# Designing a minibinder against the e9imm peptide

Our target is the e9imm peptide from Priestia abyssalis, and the sequence we use may be just one domain of the protein.

Here is the target: MSRRAKKKQILKLAEEVCYKRDIGEPYEGAMRKFQEKVPYPNVEELFFSDKGPEYIAKRAMNYKNIKPGDLSRDELIELVKKIINNPGVSEHQADLWIQILEDAVVDPEITNYIFWEDGLTPEEIVDKALSYKPIVL

And here is our starting binder, 70 residues long: DKILEKIIRLFKRLKSLKRLLKEMAKKGVPGHLYKFALKEFYKAFARAFFWARKFRRRRNRRDRRRDRRQ

A model of the two together, with the target as the first chain:
């Protein structure tokens, strides 16, 4: 199956799930089929949002399975720069970048360093997150 | 103006999200789905507020440059 045909099939499945959900019909079968075609680990959470099927399909199919340690310091810095320097980027793309960043570091506060702590450079944000030490009991 | 429009749209999305979450709670939706939806909305709000501040700072820098030109 071509890449374009796969994208179209994924979008049609997302549309079916959203439609059935909206009219109160059983949608779990369509959602399982959608889950089988995308790398996103739990598609149910995407369908329980205020987003439409195009966003859901793009978010789910472009998901990257990132773990702490998968990205270098320089790669983390470039990701932060993408997030803060692209106000016109699509909502699904912004959310994907943020999700990658959150999955790439242990520090749960990294997105707050970006959006709420004025005066931090991308380098300072990443170094602060990489310096995070879990509470030792 | 354009910042205000983004804020108004965000409040409209909040109303829609709040209604959706109430319907999900009536159906016994698992708490982790509810928490995910709220977290995603919070990040959208944080981004909108961040851009509002960043655009304000850019205008202030341009105004200072214009003021220094004789």
């Amino acid at each position: 199956m071509s890449r374009r045909a796969k994208k179209k099939q994924i979008l049609k499945l997302a549309e079916e799930v959203c439609y059935k959900r909206d009219i109160g019909e059983p949608y779990e079968g369509a959602m399982r089929k959608f889950q089988e075609k995308v790398p996103y680990p739990n598609v149910e959470e995407l369908f329980f949002s205020d987003k439409g099927p195009e966003y859901i399909a793009k978010r789910a199919m472009n998901y990257k399975n990132i773990k702490p340690g998968d990205l270098s310091r320089d790669e983390l810095i470039e990701l932060v720069k993408k997030i803060i320097n692209n106000p016109g980027v699509s909502e699904h793309q912004a959310d994907l970048w943020i999700q990658i960043l959150e999955d790439a570091v242990v520090d749960p506060e990294i997105t707050n360093y970006i959006f709420w702590e004025d005066g931090l450079t991308p380098e300072e944000i990443v170094d602060k997150a990489l310096s995070y030490k879990p509470i030792v009991l | 103006d354009k910042i205000l429009e983004k804020i108004i749209r965000l409040f409209k999305r909040l109303k829609s999200l709040k209604r959706l979450l109430k319907e999900m709670a009536k159906k016994g939706v698992p708490g982790h789905l509810y928490k995910f939806a709220l977290k995603e909305f919070y990040k959208a709000f944080a981004r909108a507020f961040f851009w509002a501040r960043k655009f304000r700072r850019r205008r202030n820098r341009r105004d200072r440059r214009r003021d220094r030109r004789q």

The site spans several helices and loops of the target. It offers hydrophobic side chains, including F48, I84, P87, F115 and W116, among acidic ones such as D50, E91, D95, E102 and D118. The binder meets it with two helices.

Every structure and binding outcome here comes from computation, and none from measurement. We compare each variant with the parent, meaning the best design so far.

## The central face of helix 2

When you put K43F and W51I into the binder, predicted affinity for the target falls. In the parent, K43 forms a salt bridge with the target's E102, and W51 packs against the target's I84 through P87. The variant cannot be placed on the target with confidence. Losing either the charge or the broad ring could be responsible, and we keep neither mutation.

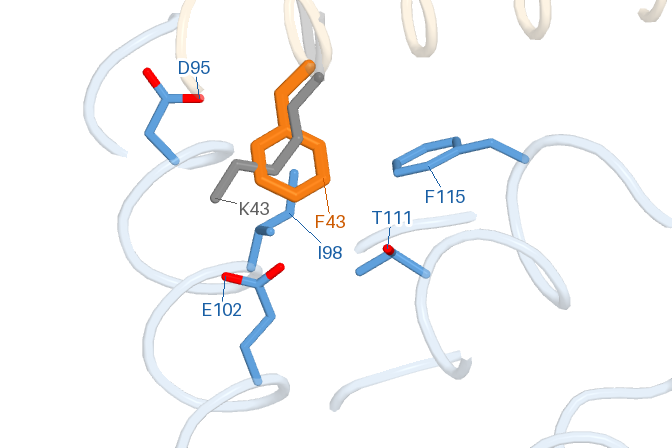
K43F near the target's D95, I98 and E102, with the old side chain gray, the new one orange and target residues blue. Only one of the repeated predictions is pictured each time, with dashes for its possible hydrogen bonds; a bond that most other predictions lack is treated as absent in the text.

Now R47H with F49N: predicted binding goes sharply upward. Histidine at 47 keeps contact with the target's F115, but gives up arginine's salt bridge to D95 and its packing on A94 and I98. Asparagine at 49 still lies against the target's W116 and adds a hydrogen bond to the backbone of F115, which a phenylalanine side chain cannot make.

Elsewhere, the binder's K2, I3 and K6 settle onto the target's P87, while its M24 and V29 leave the target's F48. We can't yet divide the credit between the mutations. The pair becomes our parent.

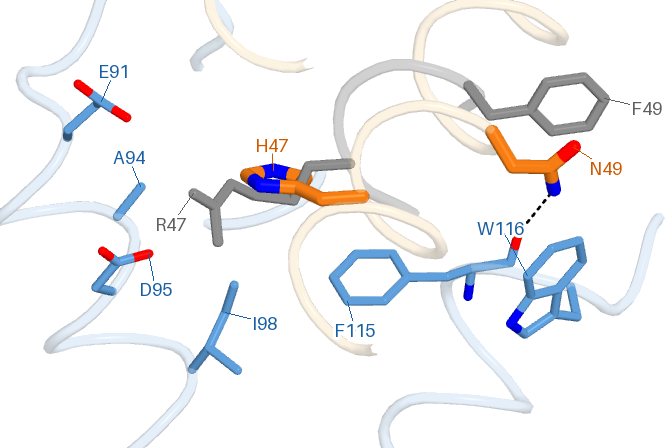
R47H and F49N with the target's D95, I98, F115 and W116.

## Around the target's F48 and E91

The L33N variant's modelled grip on the target is looser than before. The binder's leucine packs against the target's E44, E45 and F48. Asparagine loses E45, while the binder's M24 returns to F48. That small exchange doesn't clearly explain the drop. We stay with the parent.

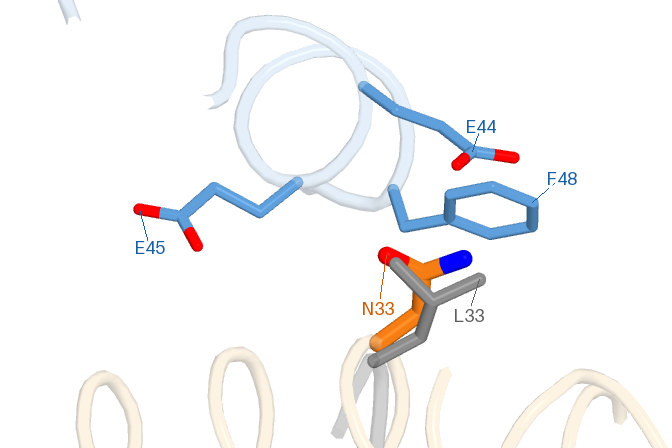
L33N beside the target's E44, E45 and F48.

The thing to know about R9E is that it leaves the predicted interaction essentially alone. The binder's arginine only grazes the target's P87. Glutamate lies against the target's E91, putting like charges together, while the binder's K6 gains a hydrogen bond to the backbone of V89. These effects may offset each other, and R9 stays.

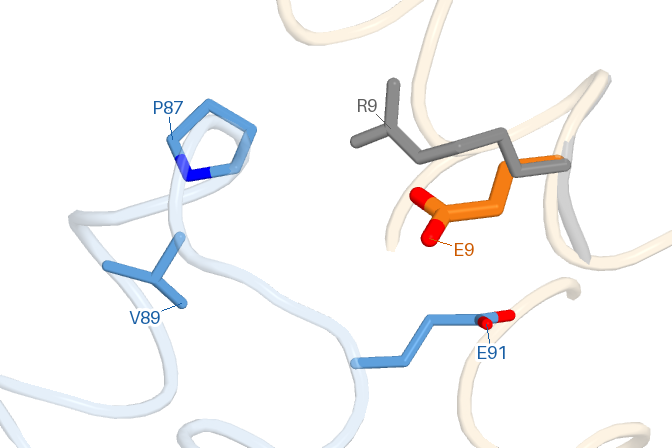
R9E with the target's P87, V89 and E91.

With K2N and R13D, computed binding underperforms the parent. Asparagine at 2 keeps the target's P87 and adds G88. The bigger change is at 13, where arginine forms salt bridges with the target's D50, E91 and D95 and a hydrogen bond with Y55. Aspartate trades these for a salt bridge to the target's K51 and an uncomfortable approach to E91. The binder's N49 also loses its backbone hydrogen bond. I suspect the charge reversal, though this pair doesn't isolate it, and both mutations are dropped.

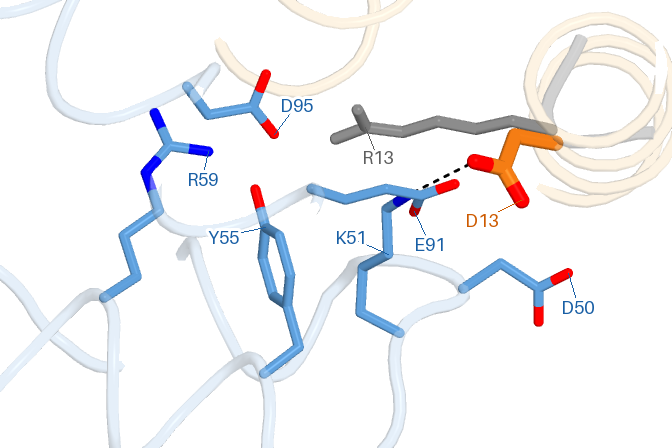
R13D among the target's D50, K51, Y55, E91 and D95.

## The charged contacts along both helices

Put R53K into the binder, and predicted affinity holds. Lysine preserves the salt bridge with the target's D118, and the hydrogen bond shifts from the target's backbone at F115 to that at W116. Either long, positive side chain seems to serve, so the parent stands.

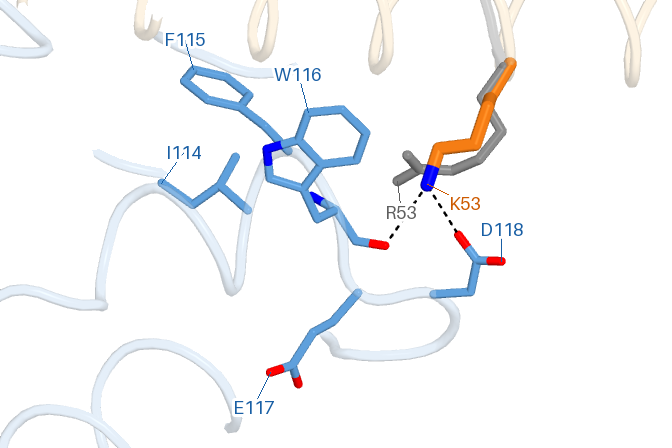
R53K near the target's F115, W116 and D118.

For F36D together with R57A, the predicted direction is steeply downward. In the parent, F36 packs on the target's E45 and L46, and R57 pairs with the target's D118. The variant has no reliable docked position, so we can't inspect new contacts. Aspartate would plausibly be a poor neighbor for a glutamate and a leucine, and alanine can't make a salt bridge. We discard both.

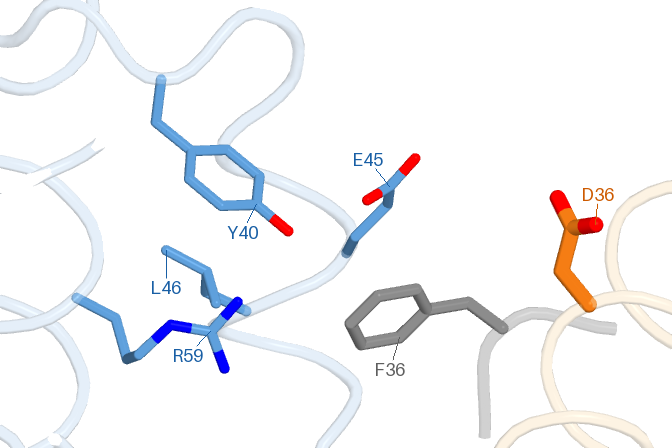
F36D beside the target's Y40, E45, L46 and R59.

The R13E variant is expected to hold the target more loosely than the parent does. Like aspartate, glutamate pairs with the target's K51 but sits close to E91, and arginine's links to the target's D50, Y55, E91 and D95 disappear. This time the mutation stands alone. Both acids fit the same inference: despite nearby K51 and R59, this patch of the target prefers a positive partner. We keep R13.

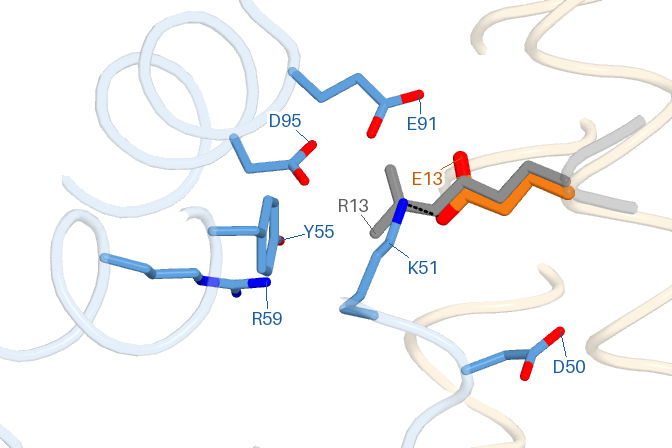
R13E among the target's D50, K51, E91 and D95.

What H47R does is strengthen the predicted interaction. Histidine packs only on the target's F115. The longer arginine covers I98 as well and carries its charge to the target's E91 and D95. The binder's K6 and R9 also engage E91. This is our new parent.

Notice that we have just undone half of the earlier pair. Only F49N now separates us from the start, so that earlier predicted gain appears to have come from asparagine, in spite of histidine.

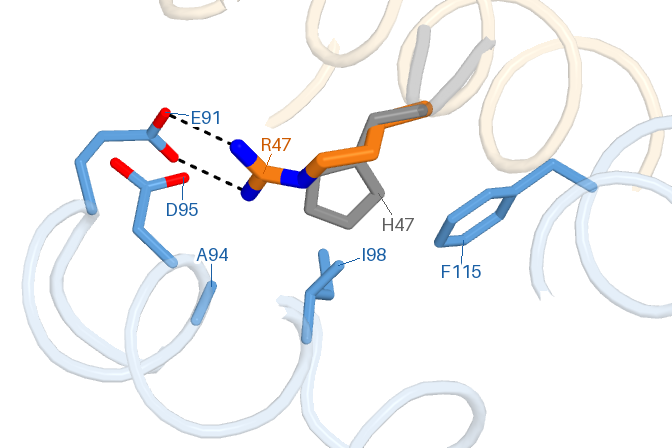
H47R with the target's E91, D95, I98 and F115.

## Near the target's P87, E102 and F48

The I3L variant's computed binding parallels the parent's. The binder's isoleucine rests on the target's P87, whereas leucine hardly reaches it. The binder's K2 also leaves P87, and its N49 loses the backbone hydrogen bond. So that bond alone may not explain the value of asparagine. We retain I3.

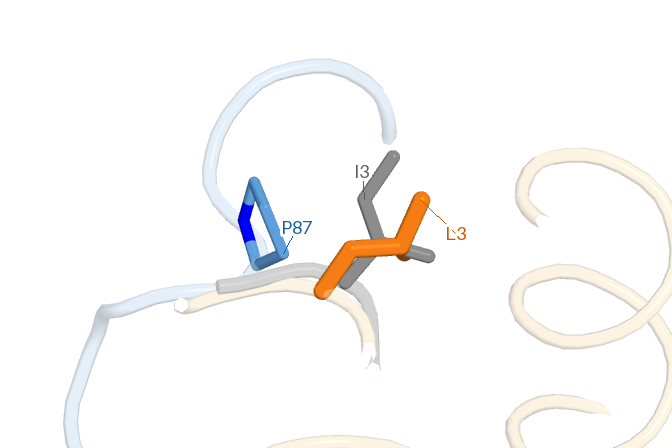
I3L next to the target's P87.

When you put in K43R, predicted affinity stays about level. Arginine keeps lysine's salt bridge with the target's E102, adds one with D95 and packs on I98. The binder's K39 reaches E102 too. But the new arginine also approaches the target's positive R59, which may cancel the benefit. The parent is unchanged.

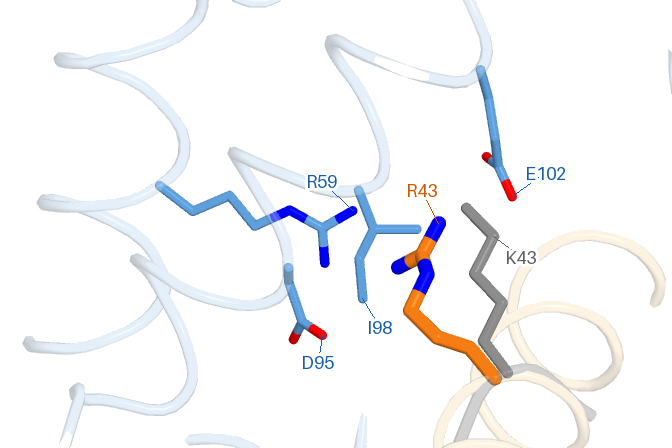
K43R with the target's R59, D95, I98 and E102.

Take M24F, and predicted binding moves neither up nor down to speak of. Methionine and phenylalanine both pack on the target's F48, so either hydrophobic side chain seems adequate. The binder's H32 gains a hydrogen bond to the target's E44, while its R13 loses the one to Y55. M24 stays.

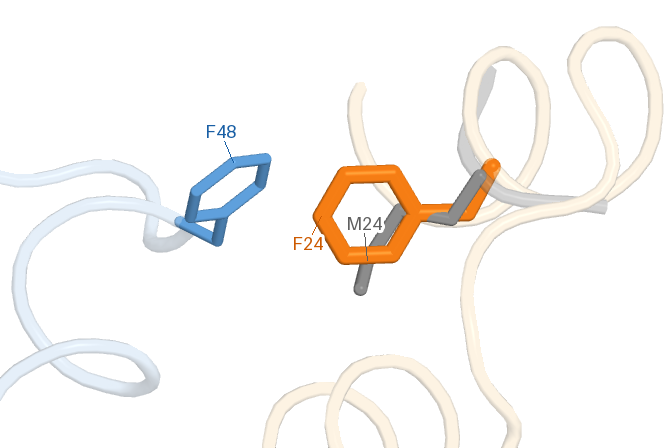
M24F against the target's F48.

R9E, now on the parent with R47, gives a modelled grip no tighter or looser than before. Here the binder's arginine does pack on the target's E91, and glutamate keeps that contact despite the like charge. Compare position 13: charge seems to matter much less at 9. We leave it as arginine.

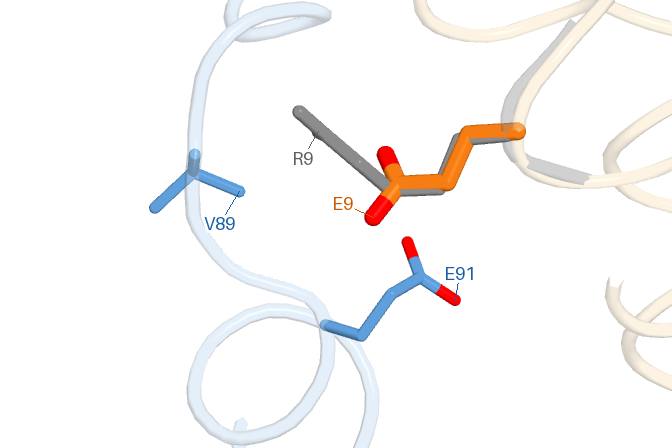
R9E beside the target's V89 and E91.

## The two ends of the helix 2 interface

The point about R57G is that it leaves the predicted interaction much as it was. The binder's arginine packs and pairs with the target's D118, while glycine makes no lasting contact. That salt bridge looks dispensable, perhaps because the binder's R53 also serves D118. It also makes F36D the likelier cause of the earlier steep fall, although the parent and the replacement at 57 both differ. We keep R57.

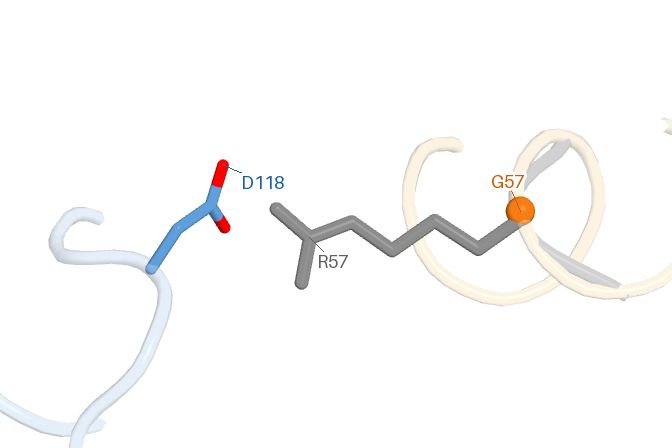
R57G near the target's D118.

With L33N on the current parent, computed binding runs about even. Asparagine keeps the target's F48 and loses leucine's contacts with E44 and E45. More packing disappears than last time, yet there is no clear predicted penalty. The effect may depend on the parent, and the contacts don't tell us why. L33 remains.

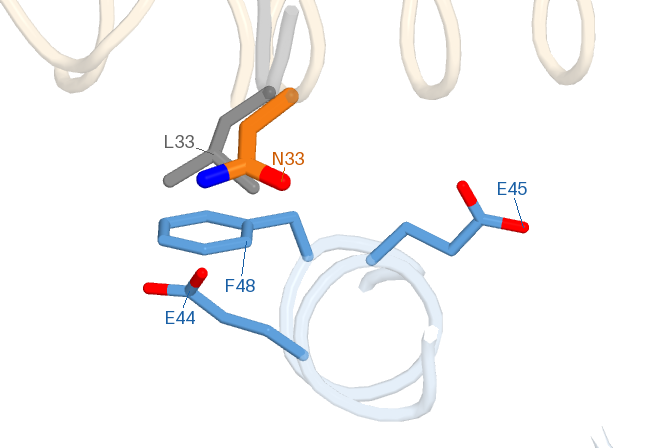
L33N with the target's E44, E45 and F48.

Put L33N and N49H in together, and predicted affinity holds. Asparagine at 33 again touches only the target's F48. Histidine at 49 stays against the target's W116 but lacks the hydrogen bond to the backbone of F115. Once more that bond seems optional. Perhaps position 49 simply prefers something smaller and more polar than phenylalanine. Neither mutation is carried forward.

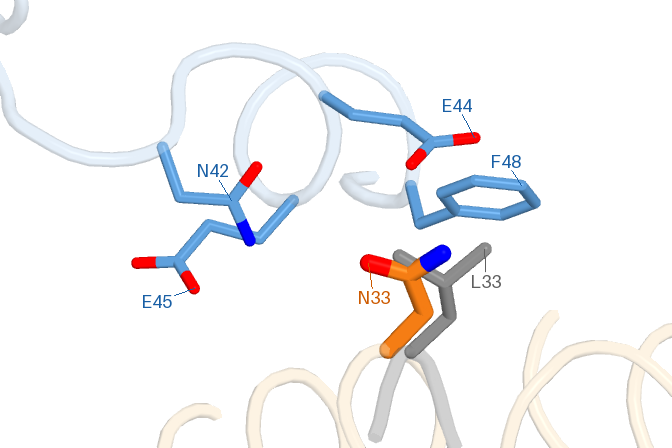
L33N near the target's N42, E44, E45 and F48.

## The target's W116 and D50

For F45V, predicted binding shows no real movement. Valine packs on the target's W116 just as the binder's phenylalanine does, suggesting that this contact doesn't need an aromatic ring. The parent stays.

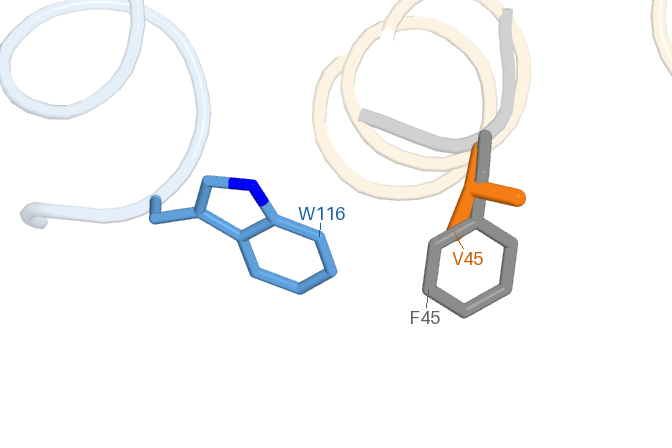
F45V against the target's W116.

With S16R and K39E, the modelled grip is looser than the parent's. The binder's serine makes a hydrogen bond to the target's D50. Arginine makes that a salt bridge, but brings its charge close to the target's K51. Position 39 has no persistent target contact with either side chain.

Meanwhile the binder's K6 loses its salt bridge to the target's E91, R9 stops packing there, and R13 loses its hydrogen bond to the target's Y55. The bulky arginine may disturb helix 1, but we can't rule out K39E. We keep neither.

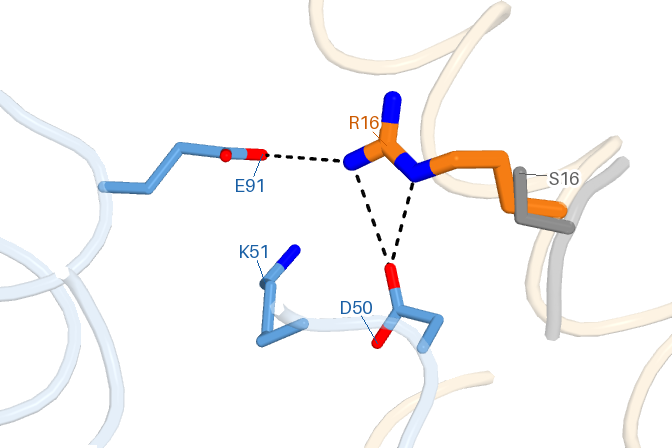
S16R with the target's D50, K51 and E91.

## What the target wants

The best design is the parent we reached with H47R: DKILEKIIRLFKRLKSLKRLLKEMAKKGVPGHLYKFALKEFYKAFARANFWARKFRRRRNRRDRRRDRRQ

It differs from the start by F49N alone, and its predicted binding is far better, with a confidently modelled interface.

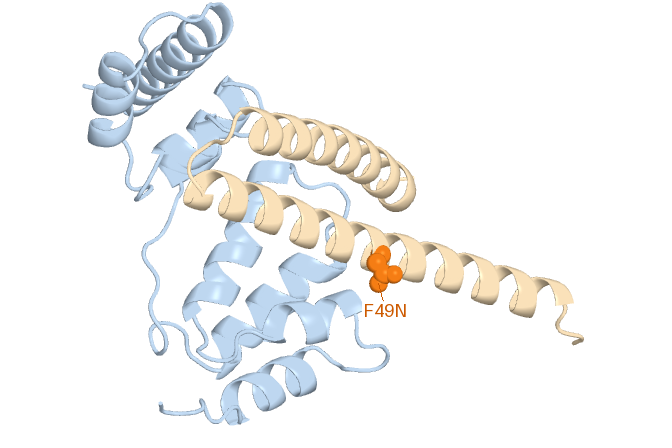
The whole final complex, with the target pale blue, the binder pale orange and the side chain that differs from the start as orange spheres.

The predictions favor a small polar residue at binder position 49, beside the target's F115 and W116. Asparagine beats phenylalanine, and histidine appears tolerated. They favor arginine at binder positions 13 and 47, both reaching the target's E91 and D95. Avoid acids at 13, and expect histidine at 47 to cost predicted affinity.

Around those positions, the models support keeping the binder's F36 against the target's E45 and L46, its W51 against I84 and P87, and a positive residue at 43 facing E102. That evidence is less direct, because the damaging mutations came in pairs, as did S16R and K39E, a combination also best avoided. The binder's A46 and F50 pack on the target's F115, but remain untested.

Binder positions 3, 9, 24, 45, 53 and 57 tolerate the replacements we tried, and leucine is the safer choice at 33. Overall, the predictions favor keeping the hydrophobic packing, placing long positive side chains in the target's central acidic patch, and keeping position 49 small and polar.